# A nanobody against an NFACT RNA-binding domain

The target is an NFACT RNA-binding domain-containing protein from Acidobacteriota, and the sequence may represent just one domain of it.

Target sequence: MKQTDYHIFRVGDWEVVVGKTALANDQLSIKTGKPKDFWFHIAGMPGSHVIARHPEHPDSCPREIRRVAAGLAAYFSKARKGGTCTVHWTTCSQVKKRPGAPAGQVVLKKFDVMKVKPLDPQALED

The site joins a strand and loop (R10 to D13), a helical stretch (R63 to V68) and the C-terminal end (L119 to D126). It offers both hydrophobic side chains and acidic ones.

The binder is a 113-residue nanobody, numbered sequentially rather than by an antibody scheme.

Starting sequence: QVQLQESGGGLVQAGGSLRLSCAASGNTFSTKQMGWYRQAPGKEREFVAAILRSGFTLYADSVKGRFTISRDNAKNTVYLQMNSLKPEDTAVYYCASKSNGYWGQGTQVTVSS

A model of the two together, with the target as the first chain:
């Protein structure tokens, strides 16, 4: 019994989780993600919601982990086959669901941007 | 059981280099993410570097560009090449297979100023 709705990658002490469906994205972003967990999504187009989390130090996400998570957000979007993409990132505390919004649709109170190439998840397989 | 044994630690002056080795026994090495962690006195153990089965590597920001993790599957050994060492690198260094929960006993690295 398991995460048929999510991809889960472990890199160092970090866990990076990718939602596979609009409902999984809502669950990940609003319910599963803790306030200090990091959140990533491709800018300006549909794509998976991605969180990066750490069991003890969630508030200090290293640059390399942010690049992995952002690269996966780009990969699990319509930008998969393109070059460098813009990805929005923030903490789950800044991600809100308006009442009645469609599944997978959220608003961000505050975010930063980063540019990354899509990351093939096969590079992260163990 | 799986055993991990670190070696290569010692005393070195700032700016110097050391190469740590971690020999693994059993069948953990070739199929799992391997990593290096370190713990300075009075501090929590912190991540240093990891290498995945695929060869993908990850480094803590404080060591990136100075440290290199590598593995030799034929020898069941993972390495940490540490260059441009600084006094703040002083710690006990541990080899680990985190997915299995196995840790080595550690090797002391002391960097004098």
């Amino acid at each position: 019994m398991k995460q048929t709705d999510y991809h889960i990658f472990r890199v160092g002490d970090w866990e990076v989780v990718v939602g596979k469906t609009a409902l999984a994205n809502d669950q990940l972003s609003i319910k599963t993600g803790k306030p200090k967990d990091f959140w990533f999504h491709i800018a300006g187009m549909p794509g998976s919601h991605v969180i990066a989390r750490h069991p003890e130090h969630p508030d200090s996400c290293p640059r390399e982990i942010r690049r992995v998570a952002a690269g996966l957000a780009a990969y699990f979007s319509k930008a998969r086959k393109g070059g460098t993409c813009t990805v929005h990132w923030t903490t789950c505390s800044q991600v809100k669901k308006r009442p009645g919004a469609p599944a997978g649709q959220v608003v961000l109170k505050k975010f930063d941007v980063m540019k990354v190439k899509p990351l093939d998840p096969q590079a992260l397989e163990d | 059981q799986v055993q991990l044994q670190e070696s290569g630690g010692g005393l070195v002056q700032a700016g110097g280099s050391l190469r740590l080795s971690c020999a693994a026994s059993g069948n953990t090495f070739s199929t799992k993410q391997m990593g290096w962690y370190r713990q300075a006195p009075g501090k929590e153990r912190e991540f240093v570097a990891a290498i995945l089965r695929s060869g993908f590597t990850l480094y803590a920001d404080s060591v990136k560009g100075r440290f290199t993790i590598s593995r030799d599957n034929a020898k069941n050994t993972v390495y940490l090449q540490m260059n441009s060492l600084k006094p703040e690198d002083t710690a006990v260094y541990y080899c680990a297979s985190k997915s299995n929960g196995y840790w080595g006993q550690g090797t002391q690295v002391t960097v004098s100023s």

Every structure and outcome here is a computed prediction, and none comes from an experiment. Each design is compared with the parent sequence, meaning the best so far, and swaps are always in the binder.

## The loops facing the target's strand and tail

What do Q33→N in CDR1 and R53→S in CDR2 do together? The result is a large predicted loss. In the parent, Q33 hydrogen-bonds to the backbone of target R10 and G12, while R53 grazes target E125. The new design has no reliable pose. Asparagine may be too short to reach that backbone, but either swap could be responsible.

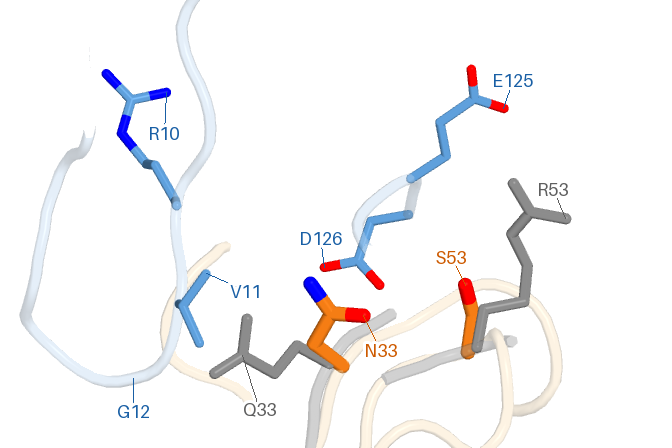
Q33→N and R53→S laid onto the parent's pose near target R10, G12 and E125, with old side chains gray, new ones orange and target residues blue. In every panel, a dashed line is a polar contact in that particular model; only those that persist from model to model count as bonds in the text.

How does the binder fare with T31→R in CDR1 and K98→I in CDR3? Predicted binding is stronger, and this becomes the parent sequence. Position 31 only brushes target D126 before and after. Position 98 gives up a salt bridge to target D13 and instead packs against R10 and G12, while binder R53 gains a hydrogen bond to the backbone of target E125. A hydrophobic side chain may suit the surface around a glycine, though the swaps are not tested separately.

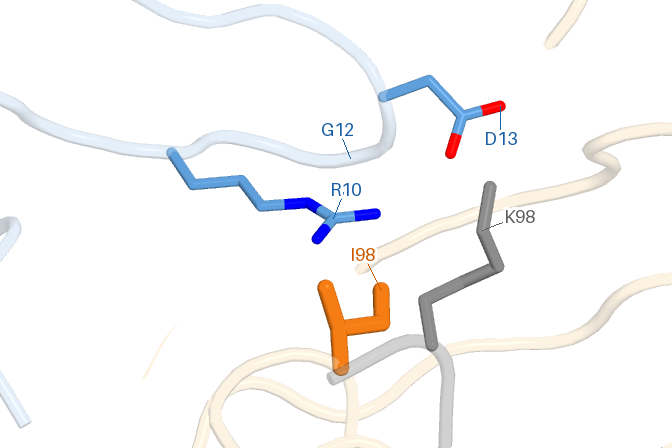
K98→I beside target R10, G12 and D13.

## CDR2 and its neighbouring loops

What follows from F56→T in CDR2? This single swap brings a large predicted loss. F56 rests against target V11 and V68, and with threonine the complex cannot be placed with confidence. A small polar side chain probably cannot cover these valines as the ring does.

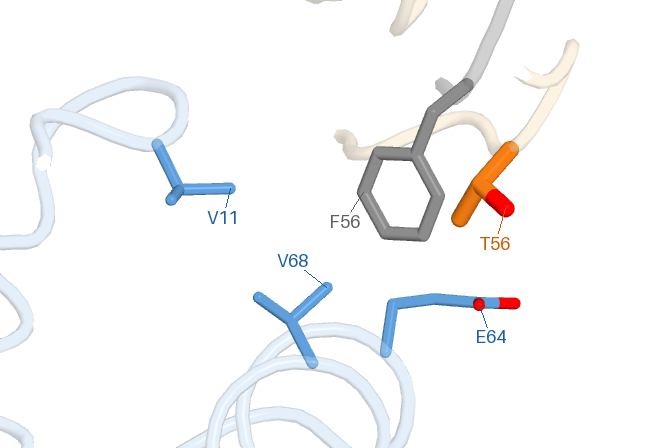
F56→T near target V11, E64 and V68.

What about R53→E with I98→V? Predicted binding is much weaker, with no dependable pose. R53 lies against target D126 and bonds to the E125 backbone, so glutamate would put negative charge beside an acidic tail. Valine also trims the side chain covering target R10 and G12. Both may contribute.

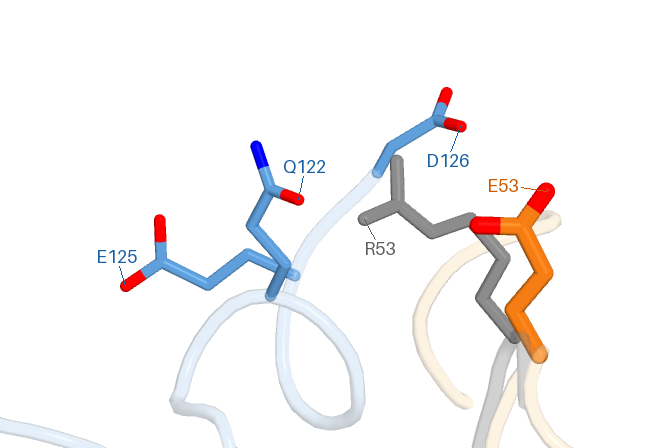
R53→E near target Q122, E125 and D126.

How do S54→L in CDR2 and S99→Y in CDR3 compare with the parent? They give a predicted loss. S54 packs against target A123 and hydrogen-bonds to its backbone, whereas leucine has no hydroxyl and only skims Q122 and A123. Y99 trades serine's bond to target D126 for packing and a backbone hydrogen bond at R10. The new contacts apparently do not repay the lost ones.

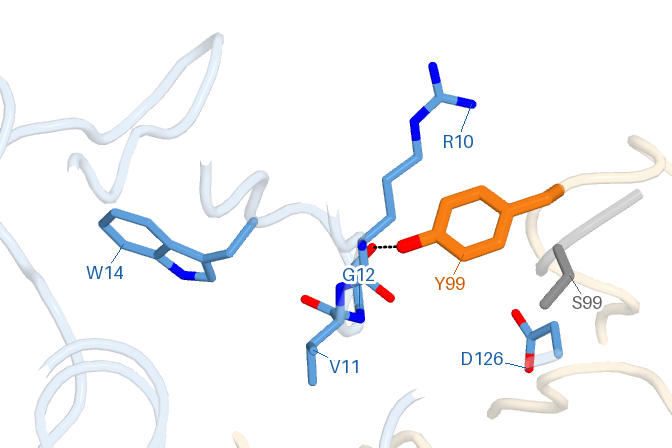
S99→Y among target R10, V11, G12 and D126.

What happens with L52→V in CDR2 and S99→P? The predicted loss is large, and the pose becomes uncertain. L52 sits against target V11 and L124, which valine may struggle to reach. Proline cannot make serine's hydrogen bond to target D126 and could also distort CDR3.

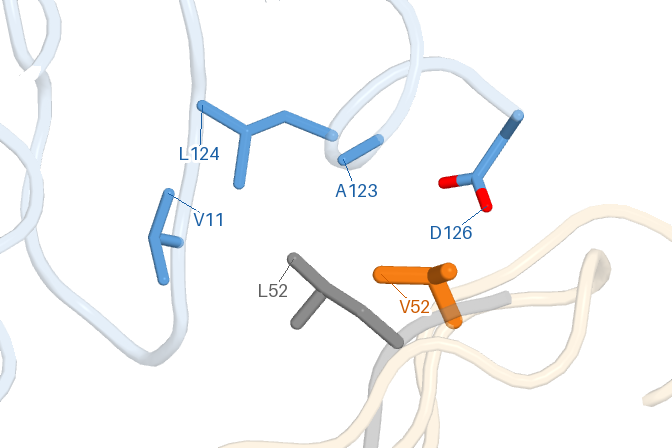
L52→V near target V11, A123 and L124.

Where do K32→N in CDR1 and L52→M lead? Predicted binding is essentially unchanged, and the parent stays. Position 32 loses only a glancing contact with target D126. Methionine keeps target V11 but lets go of L124, while binder F56 picks up A123 and L124. Binder Y59 gains a backbone hydrogen bond to target E64 as R53 loses its bond to E125, so the changes may cancel.

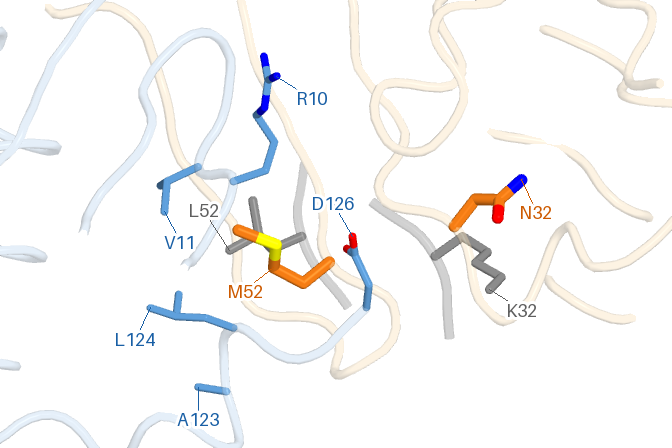
L52→M and K32→N near target V11, L124 and D126.

What is the effect of the adjacent CDR2 swaps T57→R and L58→I? Predicted binding falls sharply. T57 scarcely meets target E64, while L58 packs against V11, P62 and I65. Without a trustworthy pose for the new design, the contacts cannot show whether the bulky arginine or the reshaped hydrophobic side chain is at fault.

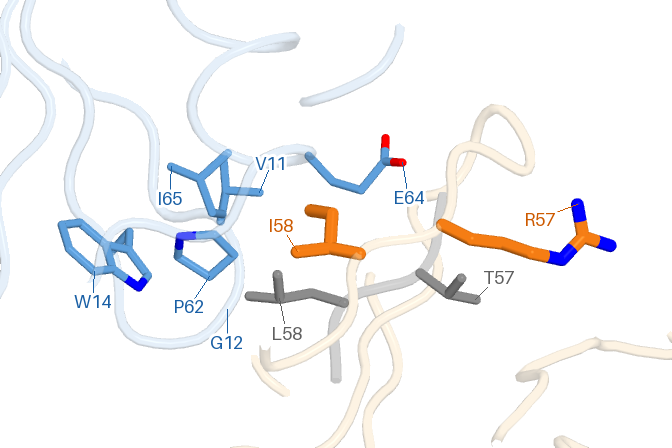
L58→I and T57→R near target V11, P62, E64 and I65.

What comes of R31→S with R53→P? A large predicted loss results, again with no settled pose. R31 has little contact to lose, but R53 engages target E125 and D126. Proline can neither reproduce those contacts nor leave the loop as flexible. Both swaps also remove positive charge near the acidic tail.

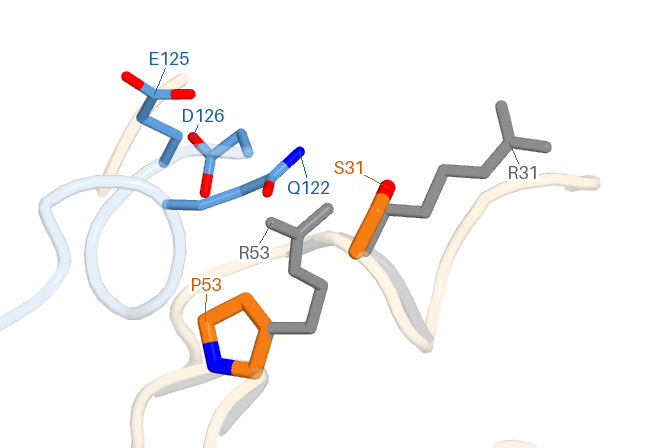
R53→P and R31→S laid onto the parent's pose near target Q122, E125 and D126.

## The face against the target's helices

What do L52→F and S54→T do within CDR2? The predicted gain is large, and the design becomes the parent sequence. F52 contacts target V11 and L124, as leucine does, but with a broader surface. T54 keeps the packing and backbone hydrogen bond at target A123 while adding a methyl group. Nearby, binder F56 gains target L119 and A123, and R53 exchanges its backbone bond for a salt bridge with E125. The pair seems to seat the loop more snugly, though neither swap can be credited alone.

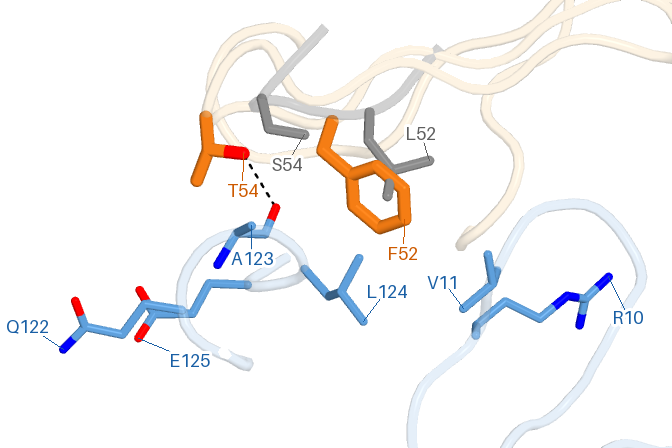
L52→F and S54→T near target V11, A123, L124 and E125.

How does this parent respond to T54→Y and F56→V? Predicted binding is far weaker. Tyrosine loses the bond to target A123 and only grazes Q122 and E125. Valine retains a faint touch on A123, where F56 spans target V68, L119, A123 and L124. Binder D61 also loses hold of target R63. Position 54 is probably too tight for a ring, while position 56 seems to need one.

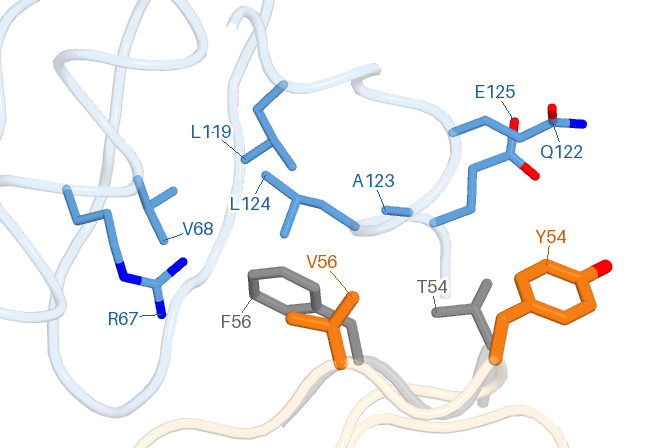
F56→V and T54→Y near target V68, L119, A123 and L124.

What if R31→Y is paired with L58→S? The outcome is a predicted loss. Tyrosine, like arginine, hardly reaches target D126. L58 packs against target V11 and E64, but serine makes only light contact with these and I65. Lost hydrophobic packing is the likelier explanation.

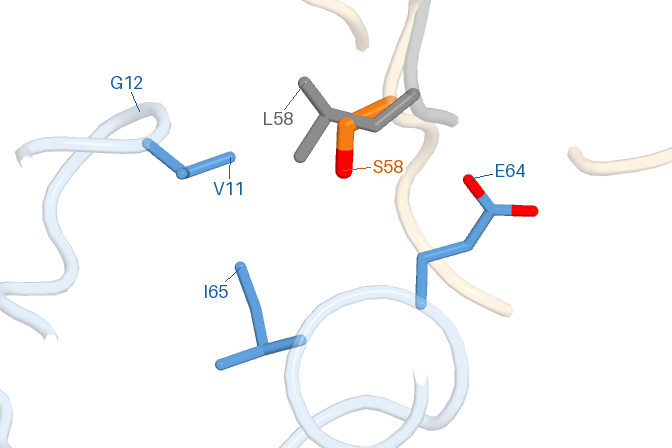
L58→S near target V11, E64 and I65.

## The edges of the site

How do R53→V and I98→M fare? They bring a large predicted loss. Valine packs against target D126 but cannot form arginine's salt bridge with E125. M98 keeps contact with target G12 and replaces packing on R10 with a backbone hydrogen bond. Farther off, binder L58 moves from target V11 to V68, and binder D61 approaches the like-charged target E64. Losing the arginine may let the interface shift, although methionine could share the blame.

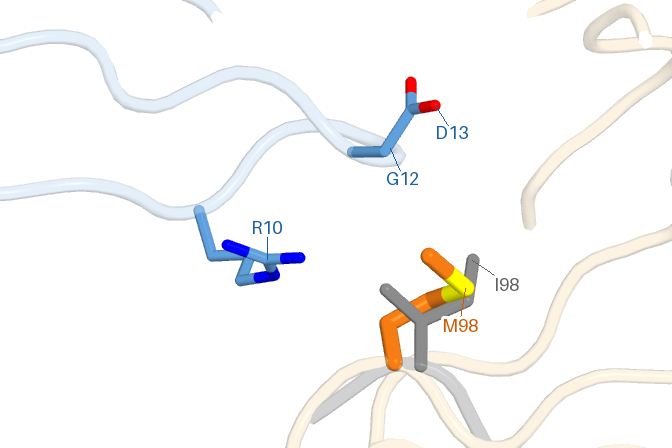
I98→M beside target R10, G12 and D13.

What changes with R31→T and S99→N? Predicted binding stays about level, and the parent is kept. Position 31 loses its faint contact with target D126, and N99 gives up the hydrogen bond to D126, merely brushing R10. Binder K32 now packs against D126, while R53 loses its salt bridge to target E125. Neither that bridge nor the serine's bond appears indispensable.

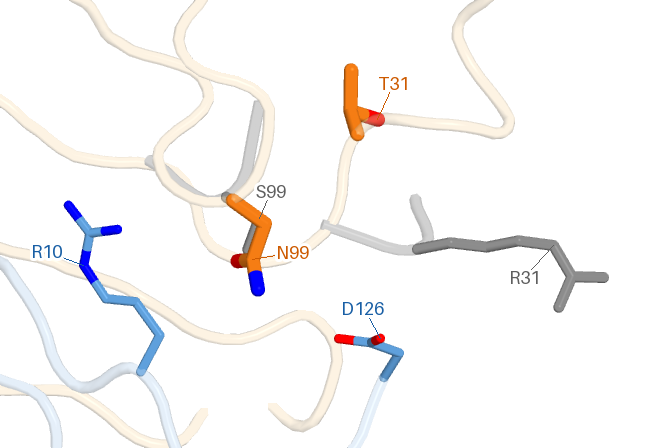
S99→N and R31→T near target R10 and D126.

## The surface around target V11 and V68

What results from K32→R with F56→L? Predicted binding is weaker. Position 32 stays marginal beside target D126. Leucine only skims target A123 and L124, giving up the ring's packing against these, V68 and L119. Hydrophobic character alone seems insufficient at position 56 without the ring's breadth.

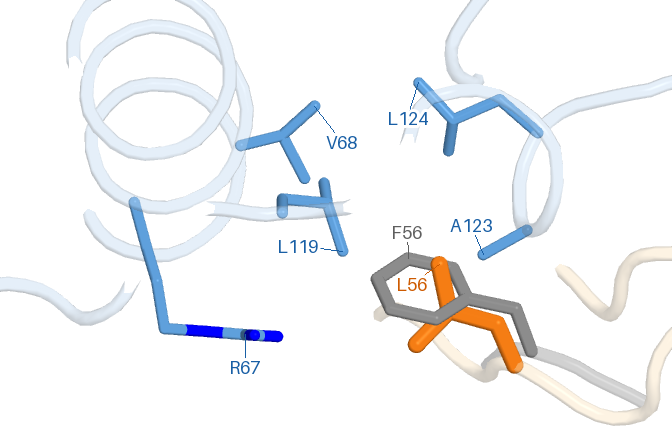
F56→L near target V68, L119, A123 and L124.

What does L58→V do alone? It gives a predicted gain and is carried forward. Valine keeps the packing against target V11 and drops leucine's contact with E64. A compact hydrophobic side chain may fit better here, though the contacts alone do not explain the improvement.

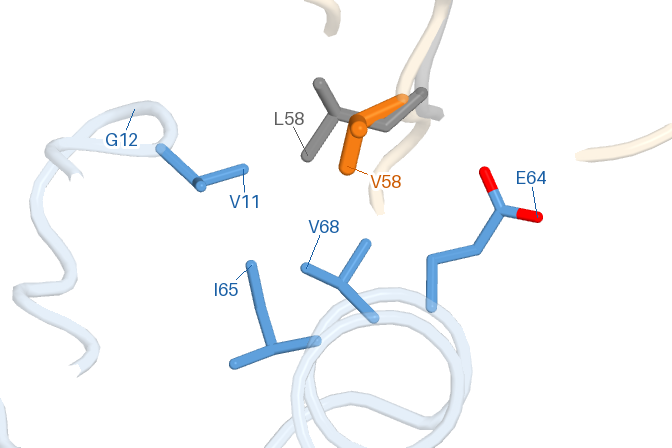
L58→V near target V11, E64, I65 and V68.

## The complete interface

The best design carries T31→R, L52→F, S54→T, L58→V and K98→I. Its predicted binding is much stronger than that of the starting sequence, and its interface is modelled with confidence.

Final sequence: QVQLQESGGGLVQAGGSLRLSCAASGNTFSRKQMGWYRQAPGKEREFVAAIFRTGFTVYADSVKGRFTISRDNAKNTVYLQMNSLKPEDTAVYYCASISNGYWGQGTQVTVSS

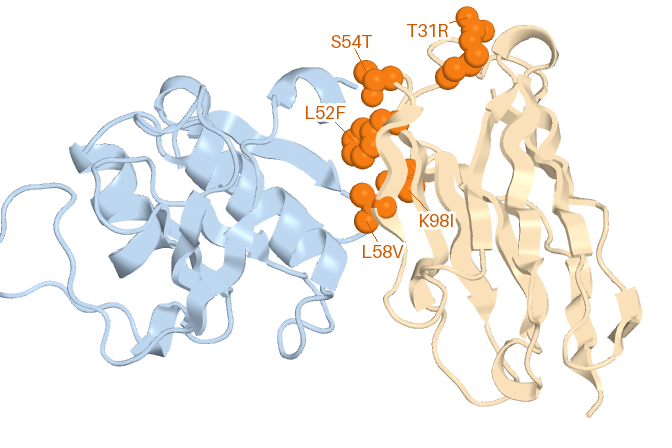
The whole final complex, with the target pale blue, the binder pale orange and side chains that differ from the start as orange spheres.

The predictions favor a hydrophobic CDR2 face. Binder F56 covers target V68, L119, A123 and L124, with F52 against V11 and L124 and a compact V58 against V11. Position 54 appears to want a small hydroxyl-bearing side chain, such as threonine, that can bond to the backbone of target A123. The evidence is most direct at positions 56 and 58, where swaps are tested alone.

Around this core, the predictions favor binder R53 beside the acidic tail, I98 over target R10 and G12, and Q33 bonding to the same stretch of backbone. The unchanged framework adds Y37 and R45 at target D13, and binder K64 pairs with target E64. Binder positions 31 and 32 make little contact and look more forgiving, and position 99 tolerates asparagine.

The changes to avoid, on these predictions, are smaller side chains at 56, bulky ones at 54, serine at 58 and replacement of R53. Every design lacking that arginine shows a large predicted loss, though each also carries a second swap.